Client: How does a small helical binder grip a surface where greasy side chains lie among charged ones? The target is bacterial 2-amino-4-hydroxy-6-hydroxymethyldihydropteridine pyrophosphokinase, an enzyme of folate synthesis.

Target sequence: MRCFLCLGSNVGRREDHIARALSLLNDRGLKIIRSSRLYETKPVEVNDEQENYLNMVVEGSFGGGAFDLLDICREVERSLGRTRPYRHAPRTMDIDILLIEGIEIMDEHLTVPHPLMEERAFVLYPLAEIAPDLILPSGRTASDVKNGMKDDEIVVILDR

Starting binder, 63 residues: QSERSIKMRMEFFQLLFQLYKAMREERKKKKKEKGEDDDDDGDVASAFLKQFHYFQDLLDALQ

Structure prediction before any mutation:
């Protein structure tokens, strides 16, 4: 089953959280096909006390079903939420299932394609990098939807 | 994208994950020998994510 996931972290060692999340997902059967660069964005509807988000989108292959994929995503989120920073650090590892090739799900616990994917710059910028021609639920390509967004909401981390 | 190209990409990323795990284990041993905390794991993560993209860019340029 071919899928796209968005990984995000906005607290503590954000790069470390993302690298560990990828490794843990891989241990649980997600085989990576493509990965975007890291994108930094301002958190939506938050005060100045939060760090900017780092986001990455991956295309992967998974041998289980869609709810099995959801289960491993939630397991990895919980595992990384138990990292031992000092007690005041909020810990966020968000893993969203964006799209599963040939699958539409409308369930209480899982909606695929992700209902907000075409409204989120932190999804569209990395998604358009690795899959610019991917047709989204609106019928538009990832590149077209991304190009209609404001650029001042995202800071790209240079790939040196 | 051919199925063979996709399979080669997946095998390549599998090797990078194996390298990443080995780098983390060596860092753990080195920190334990020095009596230091785990606060430098960010360097391993940054290096891994950079390698992740450099090799992906190379593979894309060859296709």
């Amino acid at each position: 089953m071919r899928c796209f996931l968005c990984l995000g972290s906005n607290v503590g060692r954000r790069e470390d959280h993302i690298a560990r999340a990828l490794s843990l997902l891989n241990d649980r059967g997600l085989k990576i096909i493509r990965s975007s660069r890291l994108y930094e964005t301002k958190p939506v509807e938050v005060n100045d006390e939060q760090e900017n988000y780092l986001n990455m989108v991956v295309e992967g292959s998974f041998g289980g079903g869609a709810f099995d994929l959801l289960d491993i995503c939630r397991e990895v989120e919980r595992s990384l939420g138990r990292t031992r920073p000092y007690r005041h650090a909020p810990r966020t590892m968000d893993i969203d299932i964006l799209l599963i090739e040939g699958i539409e799900i409308m369930d209480e616990h899982l909606t695929v394609p992700h209902p907000l994917m075409e409204e989120r710059a932190f999804v569209l910028y990395p998604l358009a990098e690795i899959a610019p021609d991917l047709i989204l639920p609106s019928g538009r390509t990832a590149s077209d939807v991304k190009n209609g967004m404001k650029d001042d909401e995202i800071v790209v981390i240079l790939d040196r | 994208q051919s199925e063979r190209s996709i399979k080669m990409r997946m095998e390549f990323f599998q090797l990078l994950f194996q390298l990443y795990k080995a780098m983390r284990e060596e860092r753990k041993k080195k920190k334990k020998e020095k009596g230091e905390d785990d606060d430098d794991d960010g360097d391993v993560a940054s290096a891994f994510l950079k390698q992740f993209h450099y090799f992906q860019d190379l593979l894309d340029a060859l296709q």

Consultant: It has to cover exposed carbon while leaving charges with water or a partner. Here the binder's two helices lie across a target helix, carrying A19 and L22, and a strand, carrying I32 and I33. All structures and outcomes here are computed predictions, with no binding measurements behind them. Each design is compared with the reference, the best so far, initially the starting binder.

Client: Gain, loss or no change from R24L, S46D and K50N?

Consultant: A large predicted loss, with no reliable placement of the binder. In helix 1, leucine cannot keep R24's salt bridge to target D16. In helix 2, S46D puts an acid near target E15, and K50N shortens a side chain touching target R160. Any of these could contribute.

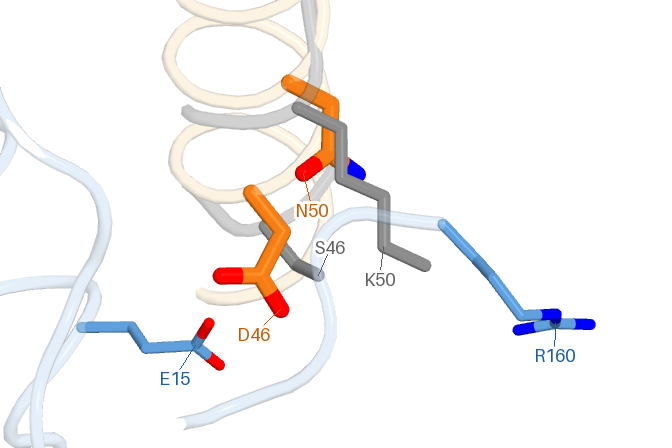
S46D and K50N near target E15 and R160, overlaid on the reference pose, with old side chains gray, new ones orange and target residues blue. Throughout, dashed lines are the polar contacts of just the one model drawn; the text counts only contacts that most of the models share.

Client: Do Y20R, D41E and D60E confer improved recognition of the target?

Consultant: No, predicted recognition is far worse, and the pose is uncertain. Binder Y20 covers target A19 and S23; arginine would replace that ring with a positive charge near target R20. The other substitutions keep their charge, though lengthening D60 might disturb its salt bridge to target R34.

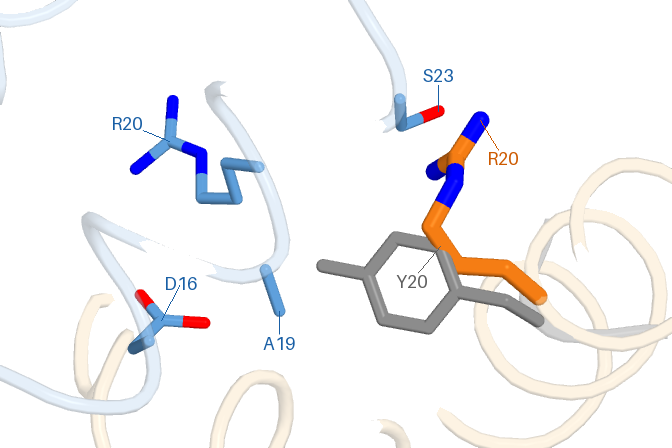
Y20R overlaid on the reference pose, with target D16, A19, R20 and S23.

Client: Is the F13L, F17E variant predicted to bind more strongly?

Consultant: No, it appears to bind far more weakly, without settling into a pose. In helix 1, F13 rests on target I32 and I33, and F17 on L22, S23, N26 and I32. Shrinking one ring and replacing the other with an acid probably strips cover from this hydrophobic patch.

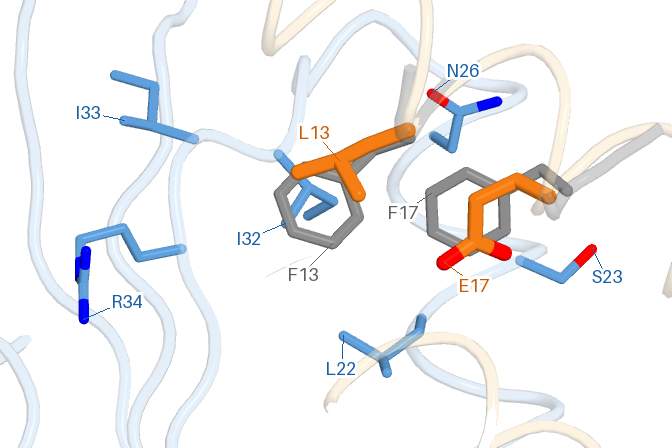
F13L and F17E with target L22, S23, N26, I32 and I33.

Client: Gain, loss or no change from Q1W, K21N and H53N?

Consultant: A predicted loss. The terminal tryptophan reaches target I33 and R34, but binder R9 leaves I33. K21N trades a salt bridge with target D27 for a hydrogen bond to S23, while binder N53 still touches target R37. Giving up the charge pair may outweigh the additions.

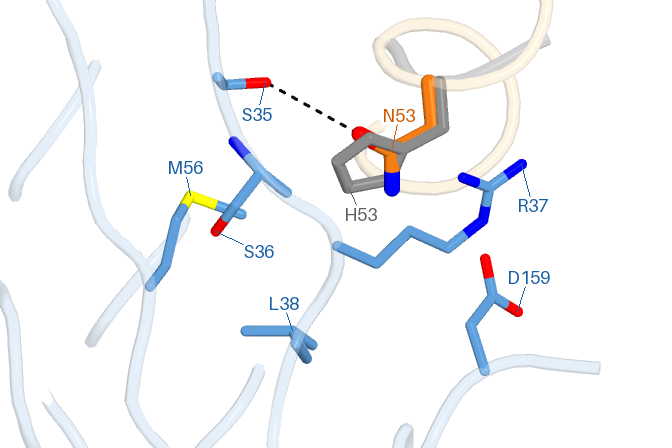
H53N with target S36, R37, L38 and M56.

Client: Do A45L and K50Q improve recognition?

Consultant: No, it is predicted to worsen greatly, leaving no dependable pose. Binder A45 sits against target D16, where leucine may crowd the helices. K50Q also removes a charge beside target R160, so the cause is unresolved.

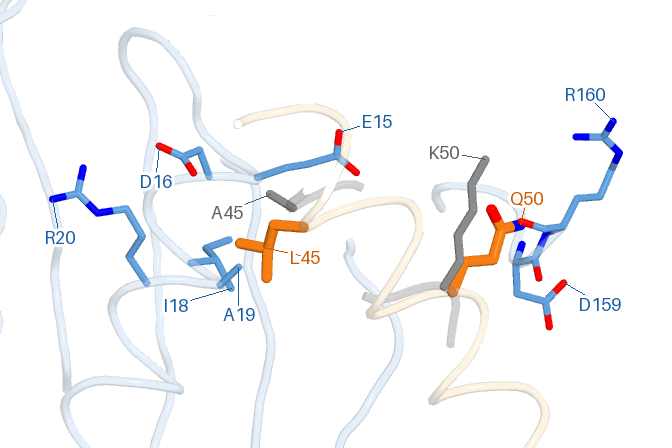
A45L and K50Q overlaid on the reference pose, with target E15, D16 and R160.

Client: Is the A45E, L49E, Y54S variant predicted to bind more strongly?

Consultant: No, far more weakly, and its position is unclear. Binder A45 meets target D16, and L49 meets E15 and A19, so both new acids would face acids, making repulsion plausible. Binder Y54 has no lasting target contact.

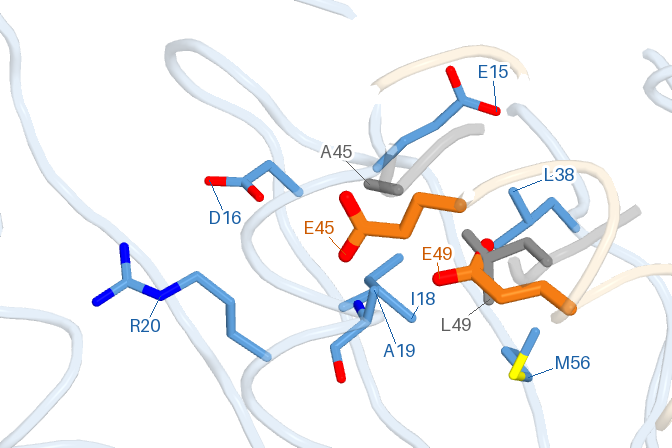
A45E and L49E overlaid on the reference pose, with target E15, D16 and A19.

Client: Gain, loss or no change from F17N, A45Y and Q56L?

Consultant: A large predicted loss, with no trustworthy docking. F17N puts a small polar group over target L22 and I32, and A45Y adds bulk by target D16. Leucine cannot supply the hydrogen bond from binder Q56 to the target's S35 backbone. Each is a plausible cost.

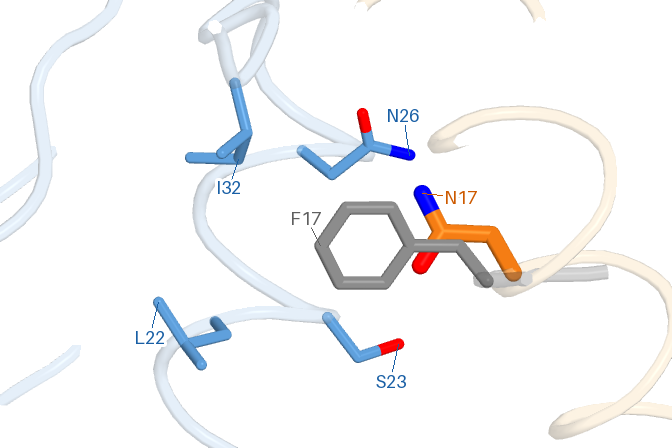
F17N overlaid on the reference pose, with target L22, S23, N26 and I32.

Client: Do F17L, D38G and H53D confer improved recognition?

Consultant: No, predicted recognition falls sharply, and no clear pose emerges. F17L keeps hydrophobic character by target L22, while D38G loosens a loop that only grazes target R13. H53D might pair with target R37, but removes the ring lying against it. Their effects cannot be separated here.

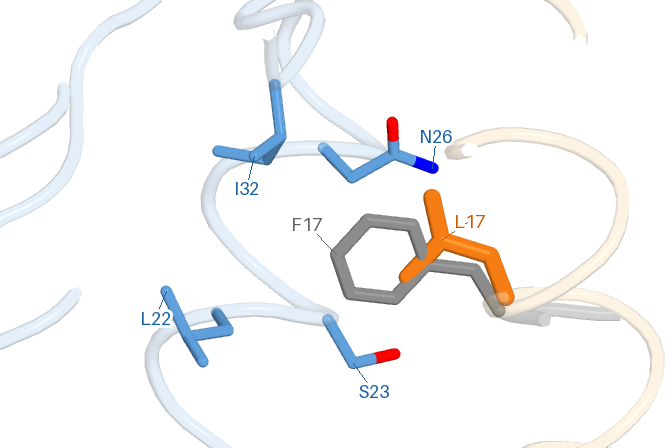
F17L overlaid on the reference pose, with target L22, S23, N26 and I32.

Client: Is the A45Y, Y54E variant predicted to bind more strongly?

Consultant: No, far more weakly. The new tyrosine extends beyond target D16 to A19 and R20, but binder Y20 loses target A19 and binder R24 loses its salt bridge to D16. The ring seems to displace its neighbours. Y54E makes no steady target contact, though it could affect the binder's fold.

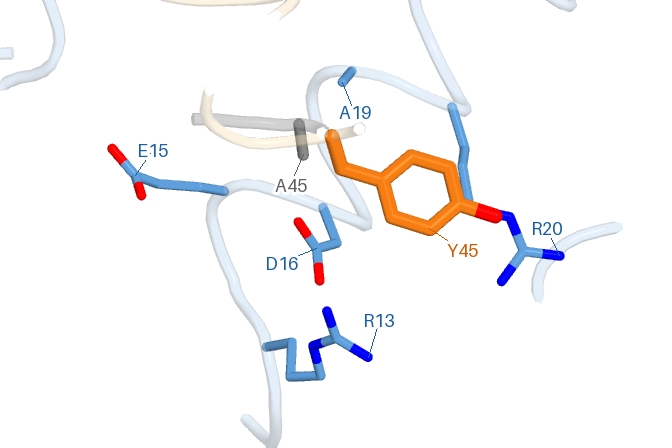
A45Y with target D16, A19 and R20.

Client: Gain, loss or no change from R9Y, R24E and F48S?

Consultant: A large predicted loss, with the binder's placement in doubt. R9Y replaces the arginine that hydrogen-bonds to the target's I33 backbone. R24E turns attraction to target D16 into likely repulsion, and F48S removes a ring covering target A19.

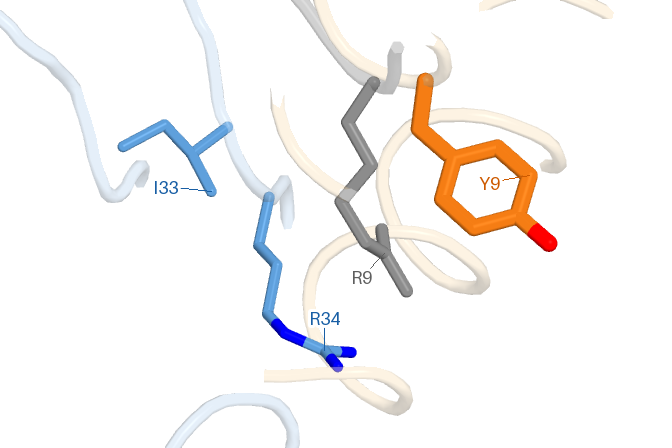
R9Y overlaid on the reference pose, with target I33 and R34.

Client: Do M10R, K21R and D39W improve recognition?

Consultant: No, it is predicted to be much poorer. Binder R10 keeps methionine's contacts with target K31 and I33 and adds a hydrogen bond to S61. Binder R21 retains the salt bridge to target D27. The backbone of binder W39 bonds to target R13, and binder S46 bonds to target E15. These contacts don't explain the loss.

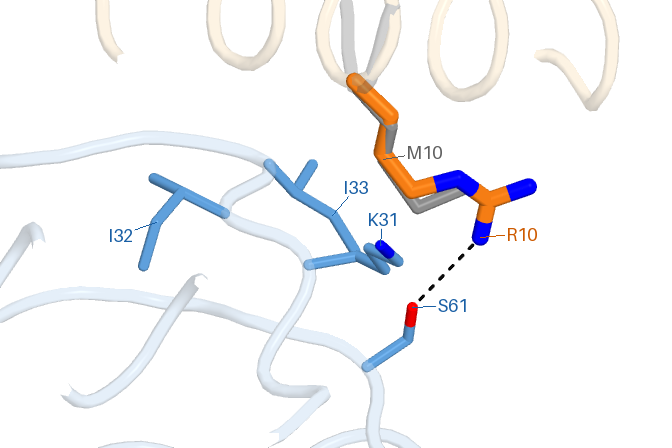
M10R with target K31, I33 and S61.

Client: Is the Q1M, D41N, H53F variant predicted to bind more strongly?

Consultant: Yes, it appears to, and it becomes the reference. Where histidine touched target R37, phenylalanine also reaches L38 and M56, nonpolar partners suited to its ring. Binder M1 settles against target I33 and R34, while N41 still only brushes target D16. Elsewhere, binder Q14 gains a hydrogen bond to target K31, R9 moves from the like charge of target R34, and K50 leaves target R160. Broader hydrophobic contact probably helps, but no substitution is isolated.

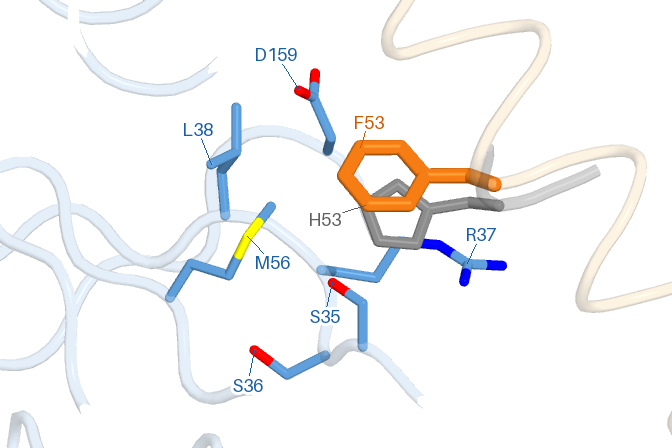
H53F with target R37, L38 and M56.

Client: Gain, loss or no change from F17L and L49F?

Consultant: A predicted gain, and both join the reference. Binder L49 touched target E15 and A19; phenylalanine adds I18, L22, L38 and M56, apparently filling a hydrophobic hollow. Binder L17 keeps target L22, S23 and N26 but gives up I32. Binder Y20 gains a hydrogen bond to target D16, and A45 reaches target E15, while Q56 slips off target R34. The new ring is the likelier contributor. Leucine at 17 is evidently acceptable here, so its earlier loss may reflect the accompanying substitutions.

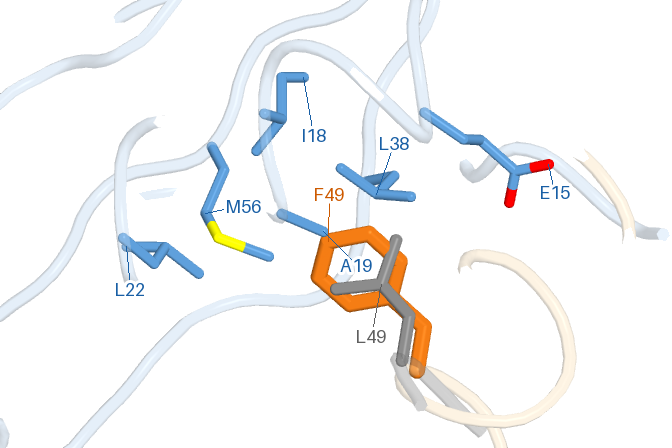
L49F with target E15, I18, A19, L22, L38 and M56.

Client: Do R24W and F53W confer improved recognition?

Consultant: No, predicted recognition drops steeply, and the pose becomes unreliable. R24W removes the salt bridge to target D16. Binder F53 already lies against target S36, R37, L38 and M56, where tryptophan may be too large. Either could be responsible.

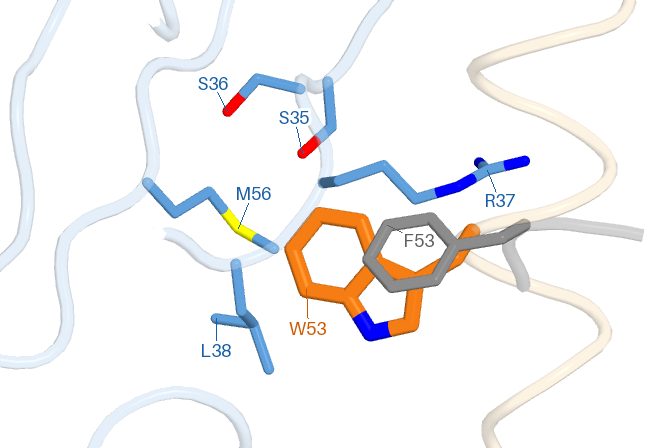
F53W overlaid on the reference pose, with target S36, R37, L38 and M56.

Client: Is the M10I, F55Q, L58I variant predicted to bind more strongly?

Consultant: No, far more weakly, with no convincing placement. M10I puts a branched side chain against target K31 and I33. Binder F55 and L58 have no persistent target contact, so replacing them may instead disturb how the binder's helices hold together.

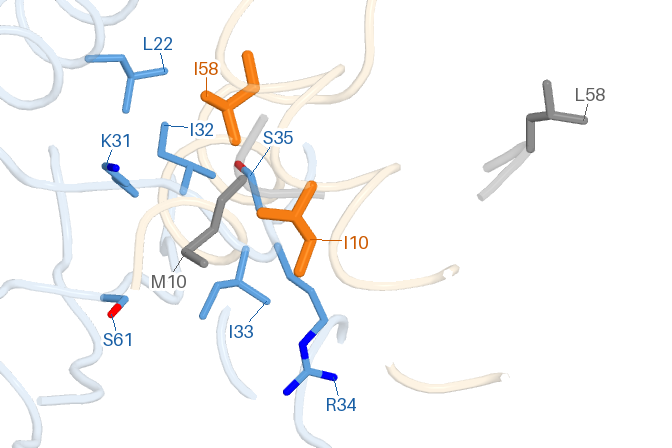
M10I and L58I overlaid on the reference pose, with target K31, I32, I33 and R34.

Client: Gain, loss or no change from M10I and D39E?

Consultant: A large predicted loss. Binder I10 keeps target I33 but loses K31; binder M1 leaves I33, and R9 gains contact with target R34. In the loop, E39 retains the reference's backbone hydrogen bond to target R13. Such modest shifts hardly account for the drop.

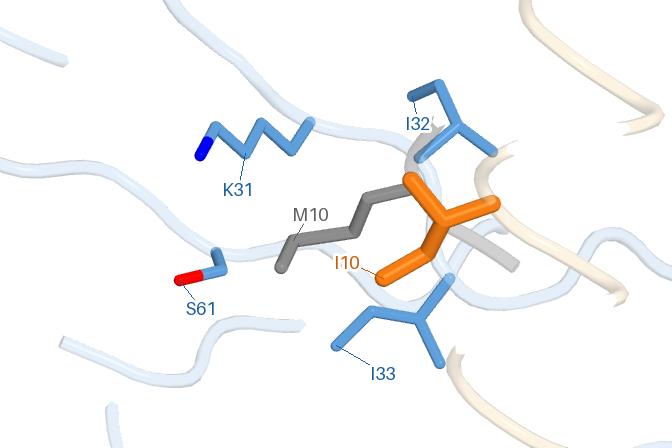
M10I with target K31, I32 and I33.

Client: Do M10I, Q14N and G42S improve recognition?

Consultant: No, predicted recognition is about the same, so the reference stays. Binder I10 now touches both target K31 and I33, suggesting that isoleucine can be accommodated. Binder N14 hydrogen-bonds to target N26, which glutamine only skimmed, and S42, like glycine, scarcely meets target R13. Binder Q56 regains target R34, but D39 loses its bond to R13. The changes may offset each other.

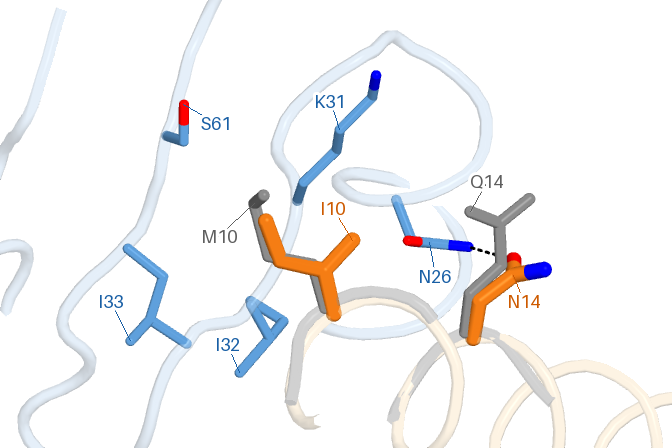
M10I and Q14N with target N26, K31 and I33.

Client: Which design comes out best overall?

Consultant: The one carrying Q1M, F17L, D41N, L49F and H53F. It is predicted to bind far better than the start, with a confidently modelled interface.

Final binder: MSERSIKMRMEFFQLLLQLYKAMREERKKKKKEKGEDDDDNGDVASAFFKQFFYFQDLLDALQ

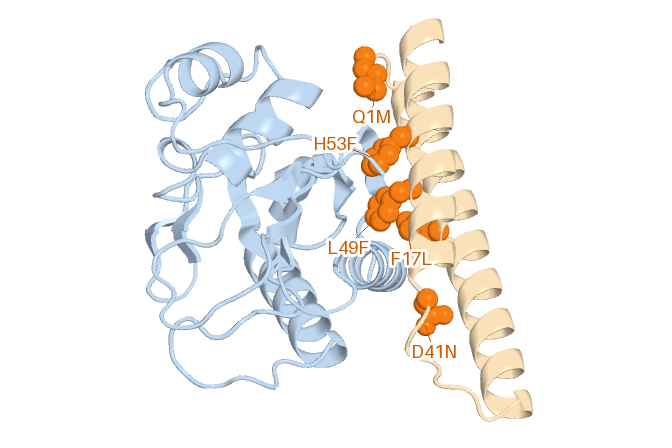
The final complex, with the target pale blue, the binder pale orange and side chains differing from the start as orange spheres.

Client: What does this target want from a binder?

Consultant: The predictions favor a hydrophobic centre with polar partners at its edge. On helix 2, that means phenylalanine at 49 and 53, sharing target L38 and M56, with F48 over target A19 and F52 over I32. Binder M1, I6, M10 and F13 cover the target strand around I33, while leucine or phenylalanine at 17 covers target L22.

At the edge, the favored design pairs binder K21 with target D27 and R24 with D16. It also hydrogen-bonds binder Y20 to target D16, S46 to E15 and Q56 to the S35 backbone.

The predictions argue against acids facing target E15 and D16, polar residues at binder 17, anything larger than alanine at 45, tryptophan at 53, and replacing R24. Even binder Y54, F55 and L58, away from the target, deserve care. Because substitutions always come in groups, these preferences remain inferences.